# Designing a minibinder against an MmcQ/YjbR family protein

The target is an MmcQ/YjbR family DNA-binding protein from Oscillospiraceae.

Target sequence: MTKEEYLEFCGNLGGAVLDSPFSDDFESVVARHSAGRKWFALVMKLGEKWVVNLKCEPLEADFLRKIYEGVIPAYHMNKTHWNTVFLDSDVPRAEIERMTLASFALTEKKIRTGKNREILPK

Starting binder sequence: NIYYGKLANYLPLLNKPFSDAQVSQVIELGKEIVKRLEELSDEELEKTIAVLQHAFDSTDSDDQDILWSQIKKVYKVKERRAQ

Folding the sequences together gives this model.
């Protein structure tokens, strides 16, 4: 999956915006919720390769690292809650998209209007 | 480094999300710490990263951009020392 294909996927998600908020890094792209602006993905270069950093439940993060060479503990982010995923690796596009949607859900701020909704990690 | 000493007070508090006030305080301390990173030991750099990462995970605003920039600066020093 190319960087451009990945960014197009993120841009087509409802409630997502892409920006590059760094004055010293014009290549990296943040995918964030349009409401509240929380990050759900960071697209960046790691060496010569494009990666995406994605939030993940700790047990699933550990599992994915064991089955894919292209999934490693997050670069510079909290390694318990984030993975680094190589876009051009043994990770299928469908799996990168699924992991992105999972990160989007984990980072979505929930408005507490109904009781017994329990699924918002902070 | 007096700013690191204040930041280190957050290390026992990593078991739950920081409040908005705590995130703001961590950001302000981080601004001062990144000016003098060479004064910190490798252990102090690692502890600074842990607090900044926790603040990053605790907030849902443009503060994540600031915290990421601070984290990168600390890692840059840490990586240079490891070469």
């Amino acid at each position: 999956m190319t960087k451009e294909e990945y960014l197009e996927f993120c841009g087509n998600l409802g409630g997502a915006v892409l920006d590059s908020p760094f004055s010293d890094d014009f290549e990296s792209v943040v995918a964030r919720h349009s409401a509240g602006r929380k990050w759900f993905a960071l697209v960046m270069k790691l060496g010569e390769k494009w990666v995406v950093n994605l939030k993940c439940e700790p047990l699933e993060a550990d599992f994915l690292r064991k089955i894919y060479e292209g999934v490693i503990p997050a670069y510079h982010m909290n390694k318990t809650h984030w993975n680094t995923v190589f876009l051009d690796s043994d990770v299928p596009r469908a799996e990168i998209e699924r992991m992105t949607l999972a990160s989007f859900a984990l980072t979505e701020k929930k408005i507490r209007t109904g009781k017994n909704r329990e699924i918002l990690p902070k | 480094n007096i700013y690191y000493g204040k930041l280190a007070n957050y290390l026992p508090l990593l078991n739950k999300p920081f409040s908005d006030a705590q995130v703001s305080q961590v950001i302000e301390l981080g601004k001062e710490i990144v000016k003098r990173l060479e004064e910190l030991s490798d252990e102090e750099l690692e502890k600074t990263i842990a607090v900044l990462q926790h603040a990053f995970d605790s907030t849902d605003s443009d503060d994540q951009d600031i915290l990421w920039s601070q984290i990168k600066k600390v890692y840059k020093v840490k990586e240079r020392r490891a070469q």

All structures and binding effects here are computed, not measured, and reflect how a structure prediction model judges the interface.

## Helices 3 and 4 against the target's loops

What does Q53->K do in the binder's helix 3, where glutamine hydrogen-bonds to the backbone of target H76 and M77 and rests against M77 and N78?

Prediction: The variant ranks far worse than the reference, meaning the best design so far, here the starting one. Lysine touches target H76 and M77 and keeps the M77 backbone bond, but loses the H76 bond and the N78 contact. Binder D60 gains a salt bridge to target K38. Positive charge probably suits position 53 poorly.

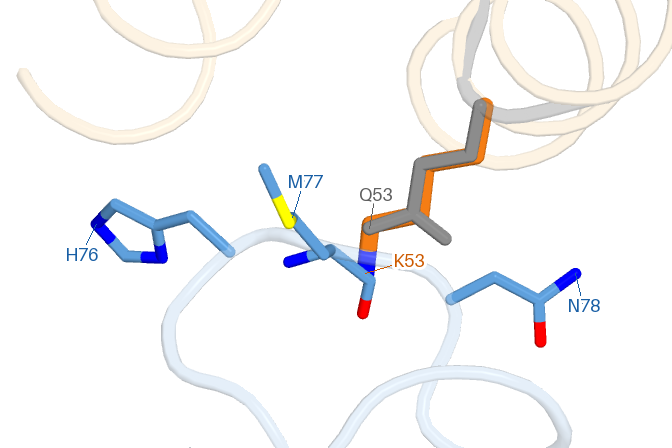
Q53->K beside target H76, M77 and N78, with the old side chain gray, the new one orange and target residues blue. Here and below, any dashes link polar atoms that lie close in one sampled model; the discussion ignores those that don't recur across predictions.

In helix 4, binder Q64 lies against target W39 and hydrogen-bonds to its backbone. What follows from Q64->E?

Prediction: Computed binding goes down. Glutamate retains those contacts and adds a salt bridge to target K38, which gains a bond to binder T59's backbone and loses its packing with binder D60. The contacts do not readily explain the decline.

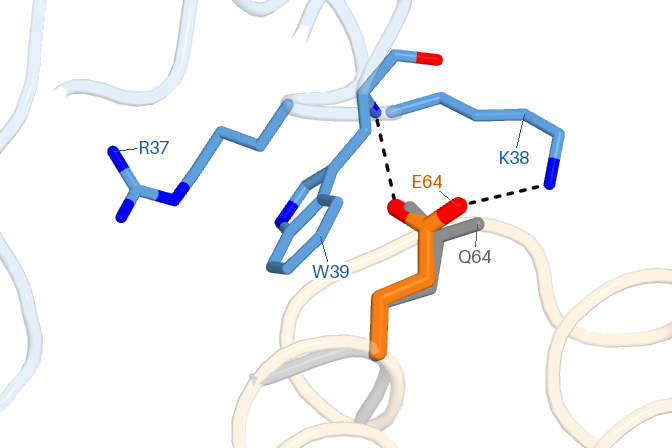
Q64->E with target R37, K38 and W39.

How does Q53->I fare, putting a branched hydrocarbon where the binder's amide bonds to the backbone of target H76 and M77?

Prediction: It ranks worse. Isoleucine still touches target M77 and N78, but its side chain cannot hydrogen-bond, which likely accounts for the cost. Binder F56 also loses contact with target W82.

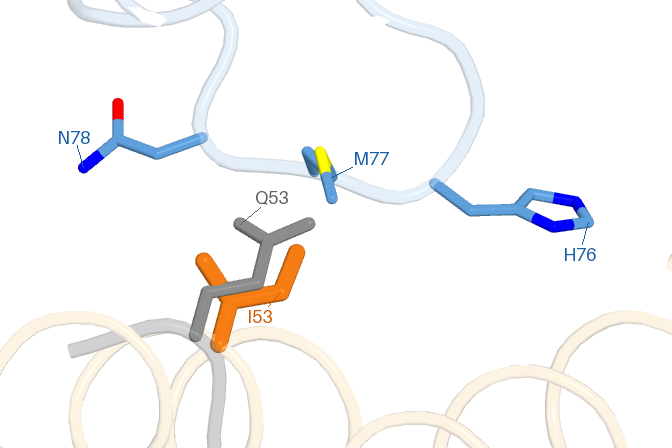
Q53->I with target H76, M77 and N78.

Binder D65 touches target P21, forms a salt bridge with R32 and hydrogen-bonds to W39. What happens with D65->W?

Prediction: Predicted binding falls. Tryptophan sits against target P21 and W39 without the polar links, and binder D60 comes away from target K38. Added bulk seems a poor substitute for aspartate's bonds.

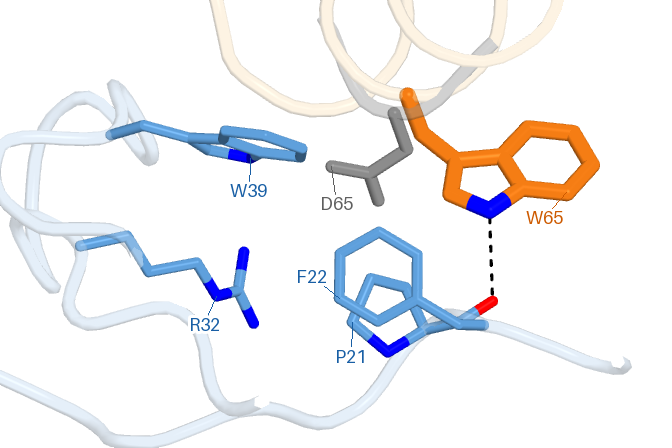
D65->W with target P21, F22, R32 and W39.

Binder D62 pairs with target R32 and R37, while binder E79 hydrogen-bonds to target Y75 and H76. What about D62->E/E79->V?

Prediction: Together they rank worse. Neither new residue holds a lasting contact with the target. Helix 4 may lose its grip at either end, but the effects cannot be separated.

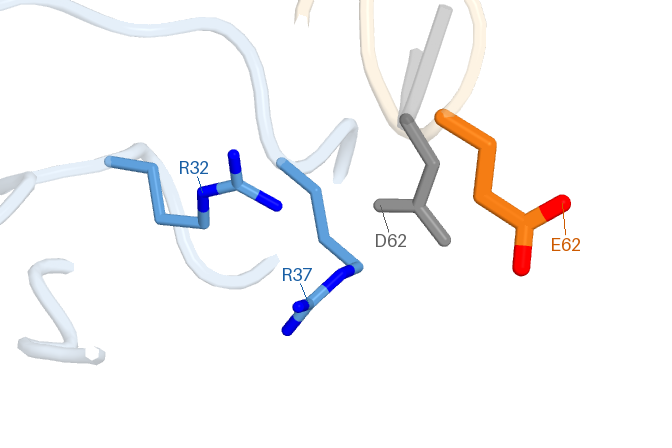
D62->E with target R32 and R37.

What if D57->K reverses the charge of the binder aspartate that hydrogen-bonds to target N78 and W82?

Prediction: Computed binding drops sharply. The model cannot place the binder reliably, so no new contacts can be read. Lysine cannot accept hydrogen bonds as aspartate does, which may remove an anchor for helix 3.

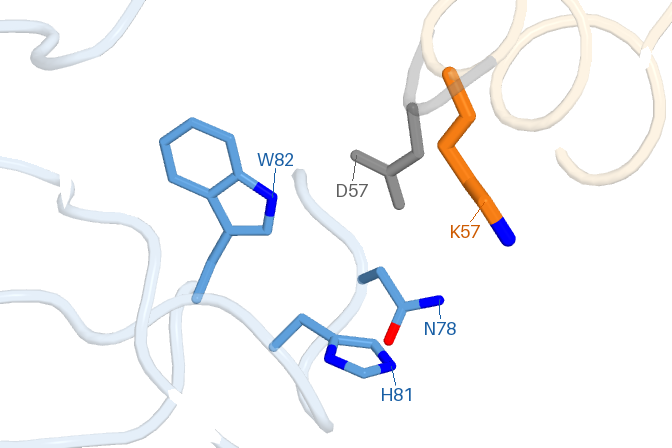
D57->K with target N78, H81 and W82.

How does Q53->R compare with the binder glutamine that meets the backbone of target H76 and M77?

Prediction: It ranks far worse. Arginine preserves the backbone bonds and the packing on target M77 and N78, though binder E79 loses its bond to target H76. So small a change in contacts explains little. As with lysine, charge may be the trouble, perhaps because this target loop carries K79.

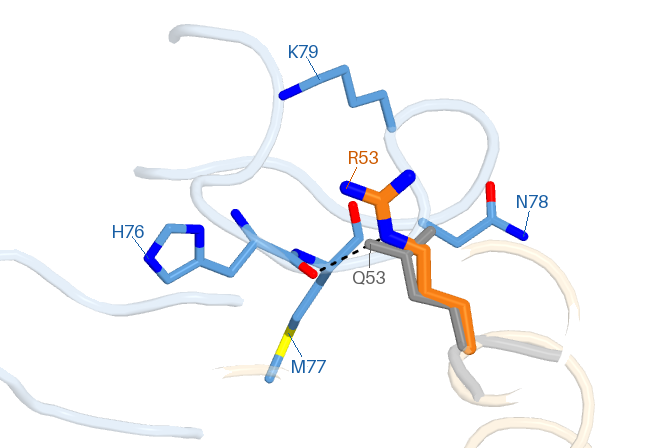
Q53->R with target H76, M77, N78 and K79.

And Q53->L, which sets a similarly sized nonpolar residue where binder glutamine engages target H76, M77 and N78?

Prediction: Modelled binding goes down. Leucine touches only target M77. Like isoleucine, it suggests that packing cannot replace the amide's hydrogen bonds.

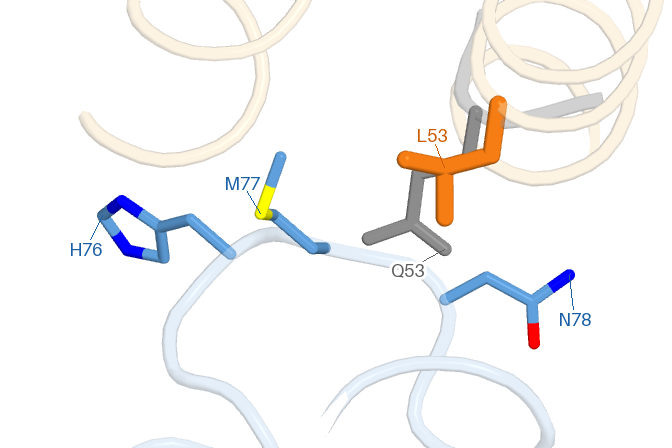
Q53->L with target H76, M77 and N78.

## The target's acidic loop and aromatic patch

In helix 4, binder S69 only grazes target F22, and binder K72 scarcely reaches target D24 and D25. What does S69->Q/K72->R bring?

Prediction: Computed binding goes up, and the variant becomes the reference, carrying both edits forward. Binder Q69 lies on target F22 and hydrogen-bonds to D24, while binder R72 forms a salt bridge with that same aspartate. Binder E79 loses its bond to target Y75. Longer side chains plausibly close the gap to the acidic loop, though neither edit can take the credit alone.

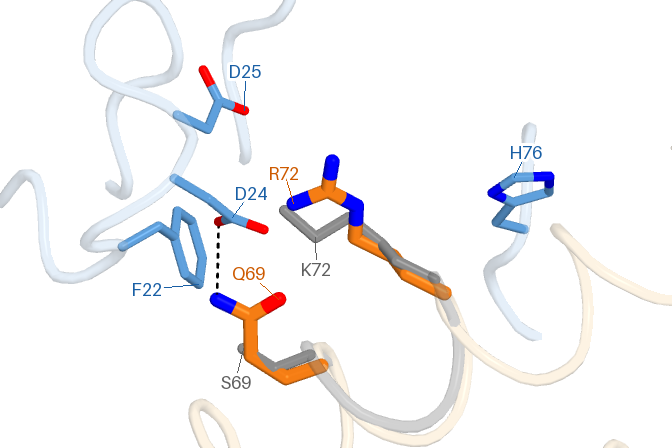
S69->Q/K72->R with target F22, D24, D25 and H76.

What comes of Q53->F, an aromatic ring in place of the binder amide bonded to the backbone of target H76 and M77?

Prediction: The variant ranks far worse than the new reference. Phenylalanine contacts target M77, N78 and W82 without those bonds. Hydrogen bonds from binder D57 to target N78 and from binder S61's backbone to target R32 also disappear, so the ring may disturb the wider fit.

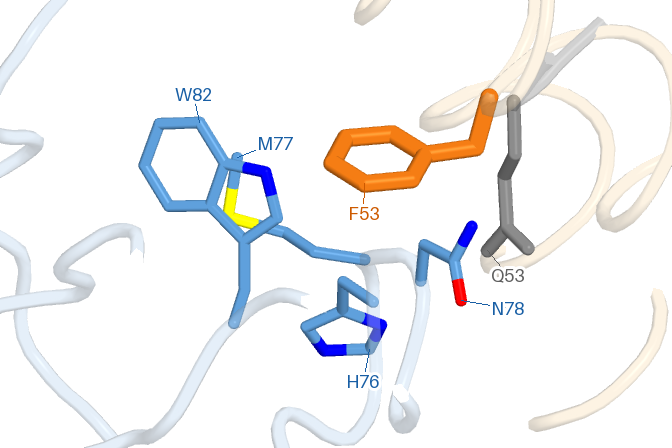
Q53->F with target H76, M77, N78 and W82.

Binder W68 nestles among target F22, W39, L42, H76 and M77. Binder D65 bonds to target R32 and W39 but sits near the similarly charged D19. How does D65->Y/W68->Y do?

Prediction: There is a large fall in computed binding. Binder Y65 hydrogen-bonds to target D19 but gives up the R32 and W39 bonds. Binder Y68 keeps tryptophan's neighbors and bonds to target H76. Other links shift, and binder Q69 loses its bond to target D24. The missing salt bridge and the smaller ring at 68 could each contribute.

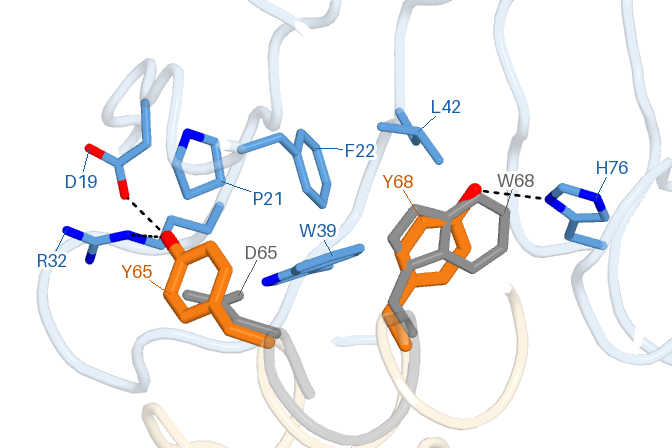
D65->Y/W68->Y with target D19, P21, F22, R32, W39, L42 and H76.

What is the effect of Q64->A, which shortens the binder side chain that touches target W39 and bonds to its backbone?

Prediction: The ranking is far worse. Alanine still touches target W39, but the hydrogen bond is gone, as is the one from binder S61 to target R32. Salt bridges gained from binder D60 and D62 to target K38 and R32, respectively, do not compensate. Alongside the glutamate result, this suggests a preference for a neutral amide.

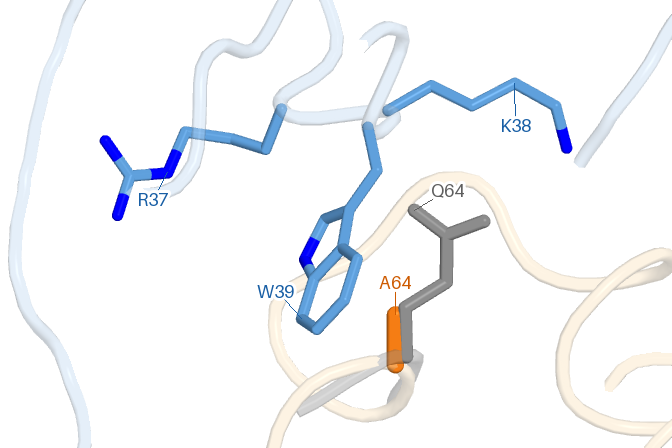
Q64->A with target R37, K38 and W39.

What about D65->S/W68->V, shrinking both the binder's partner for target R32 and its ring amid target F22, W39, L42, H76 and M77?

Prediction: Predicted binding goes down steeply. Binder S65 touches only target W39, and binder V68 reaches only target F22 and W39. Several hydrogen bonds vanish elsewhere, although binder R72 gains contacts with target F22 and D25. An underfilled hydrophobic patch and the lost R32 pairing are likely causes, in unknown shares.

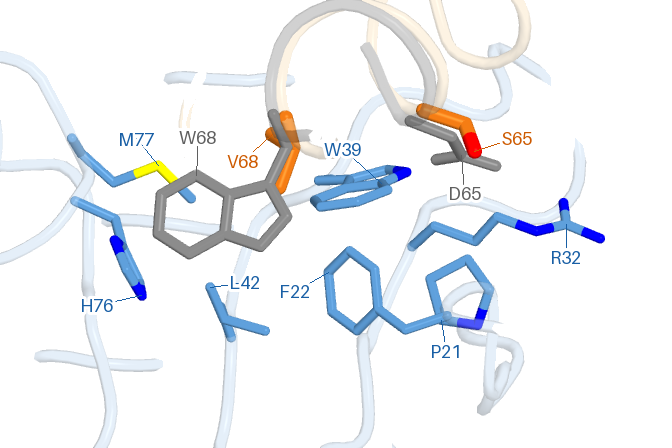
D65->S/W68->V with target P21, F22, R32, W39, L42, H76 and M77.

Binder F56 rests on target W39, M77 and W82, and binder D65 links to target R32 and W39. What if F56->W/D65->E enlarges both while keeping their character?

Prediction: This pair ranks far worse. Binder W56 has the same partners as before. Binder E65 pairs with target R32 and R37 but loses the W39 hydrogen bond. Binder Q53 and D57 both lose target N78, and binder Q69 its bond to target D24, hinting that extra size at either position upsets a close fit.

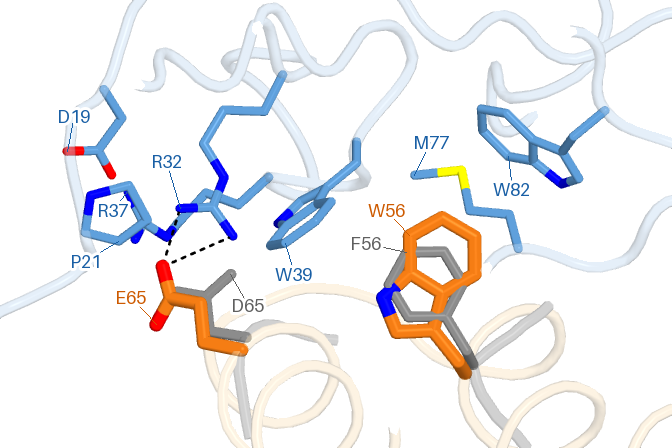
F56->W/D65->E with target D19, P21, R32, R37, W39, M77 and W82.

## The binder loop between helices 3 and 4

Binder S61 hydrogen-bonds through its backbone to target R32. What does removing its side chain with S61->G do?

Prediction: It ranks better and becomes the reference. Glycine keeps that bond and adds a backbone-to-backbone bond with target R37, while binder Q64 gains contact with target K38. Glycine's flexibility probably lets the loop settle against the target.

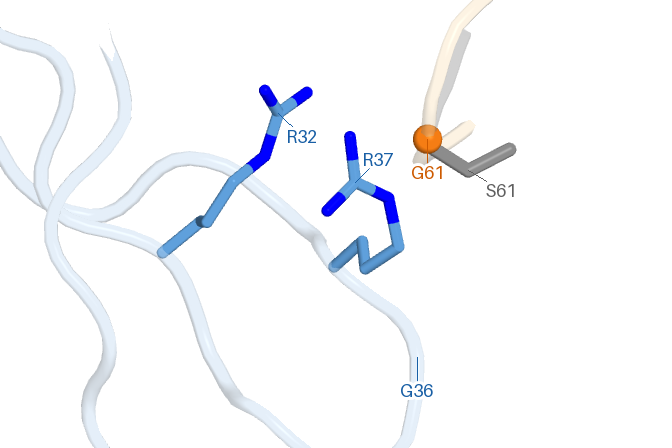
S61->G with target R32, G36 and R37.

Neighboring binder D60 lies against target G36 and K38. How does lengthening it with D60->E turn out?

Prediction: Computed binding is about unchanged, so the reference keeps D60. Glutamate holds the same contacts and adds a salt bridge to target K109, which may be too exposed or mobile to matter.

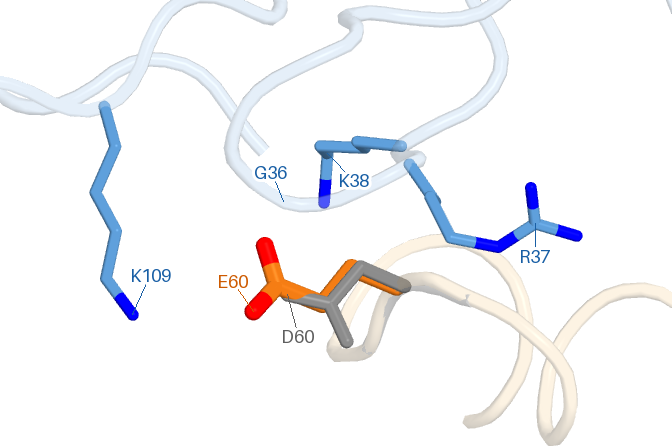
D60->E with target G36, R37, K38 and K109.

## The whole interface

The best design carries S61->G/S69->Q/K72->R. It ranks far better than the start, and its interface is predicted with confidence.

Final binder sequence: NIYYGKLANYLPLLNKPFSDAQVSQVIELGKEIVKRLEELSDEELEKTIAVLQHAFDSTDGDDQDILWQQIRKVYKVKERRAQ

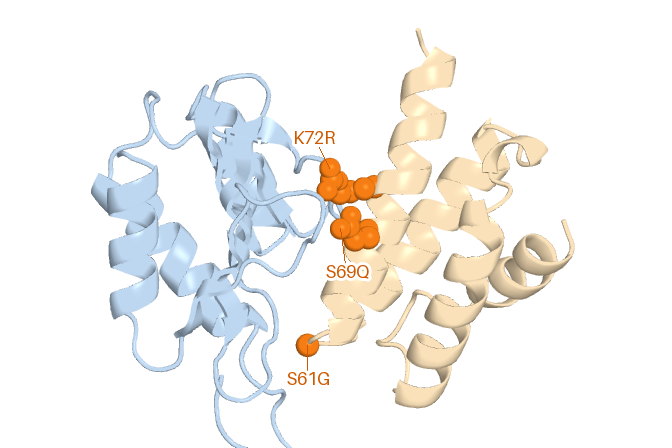
The final complex, with the target pale blue, the binder pale orange and side chains that differ from the start as orange spheres.

What does this target want from a binder? The predictions favor an aromatic center, with binder F56 and W68 against target W39 and M77, surrounded by closely fitted polar groups. These are neutral amides at binder 53 and 64 to bond with the target's backbone, aspartate at 57 for target W82, and aspartate at 65 for target R32 and W39.

At the edges, they favor glycine at binder 61 and the long polar pair Q69 and R72 near target F22 and D24, although R72's salt bridge is not among the final model's contacts. Binder D62 and E79, tested only together, are best kept facing target R37 and H76, respectively.

The predictions argue against positive charge at binder 53 or 57, nonpolar replacements for the glutamines at 53 and 64, and a bulky ring at 65. Resizing 56 or 68 also looks risky, though each was changed only alongside 65. An extra salt bridge alone is no assurance of better computed binding.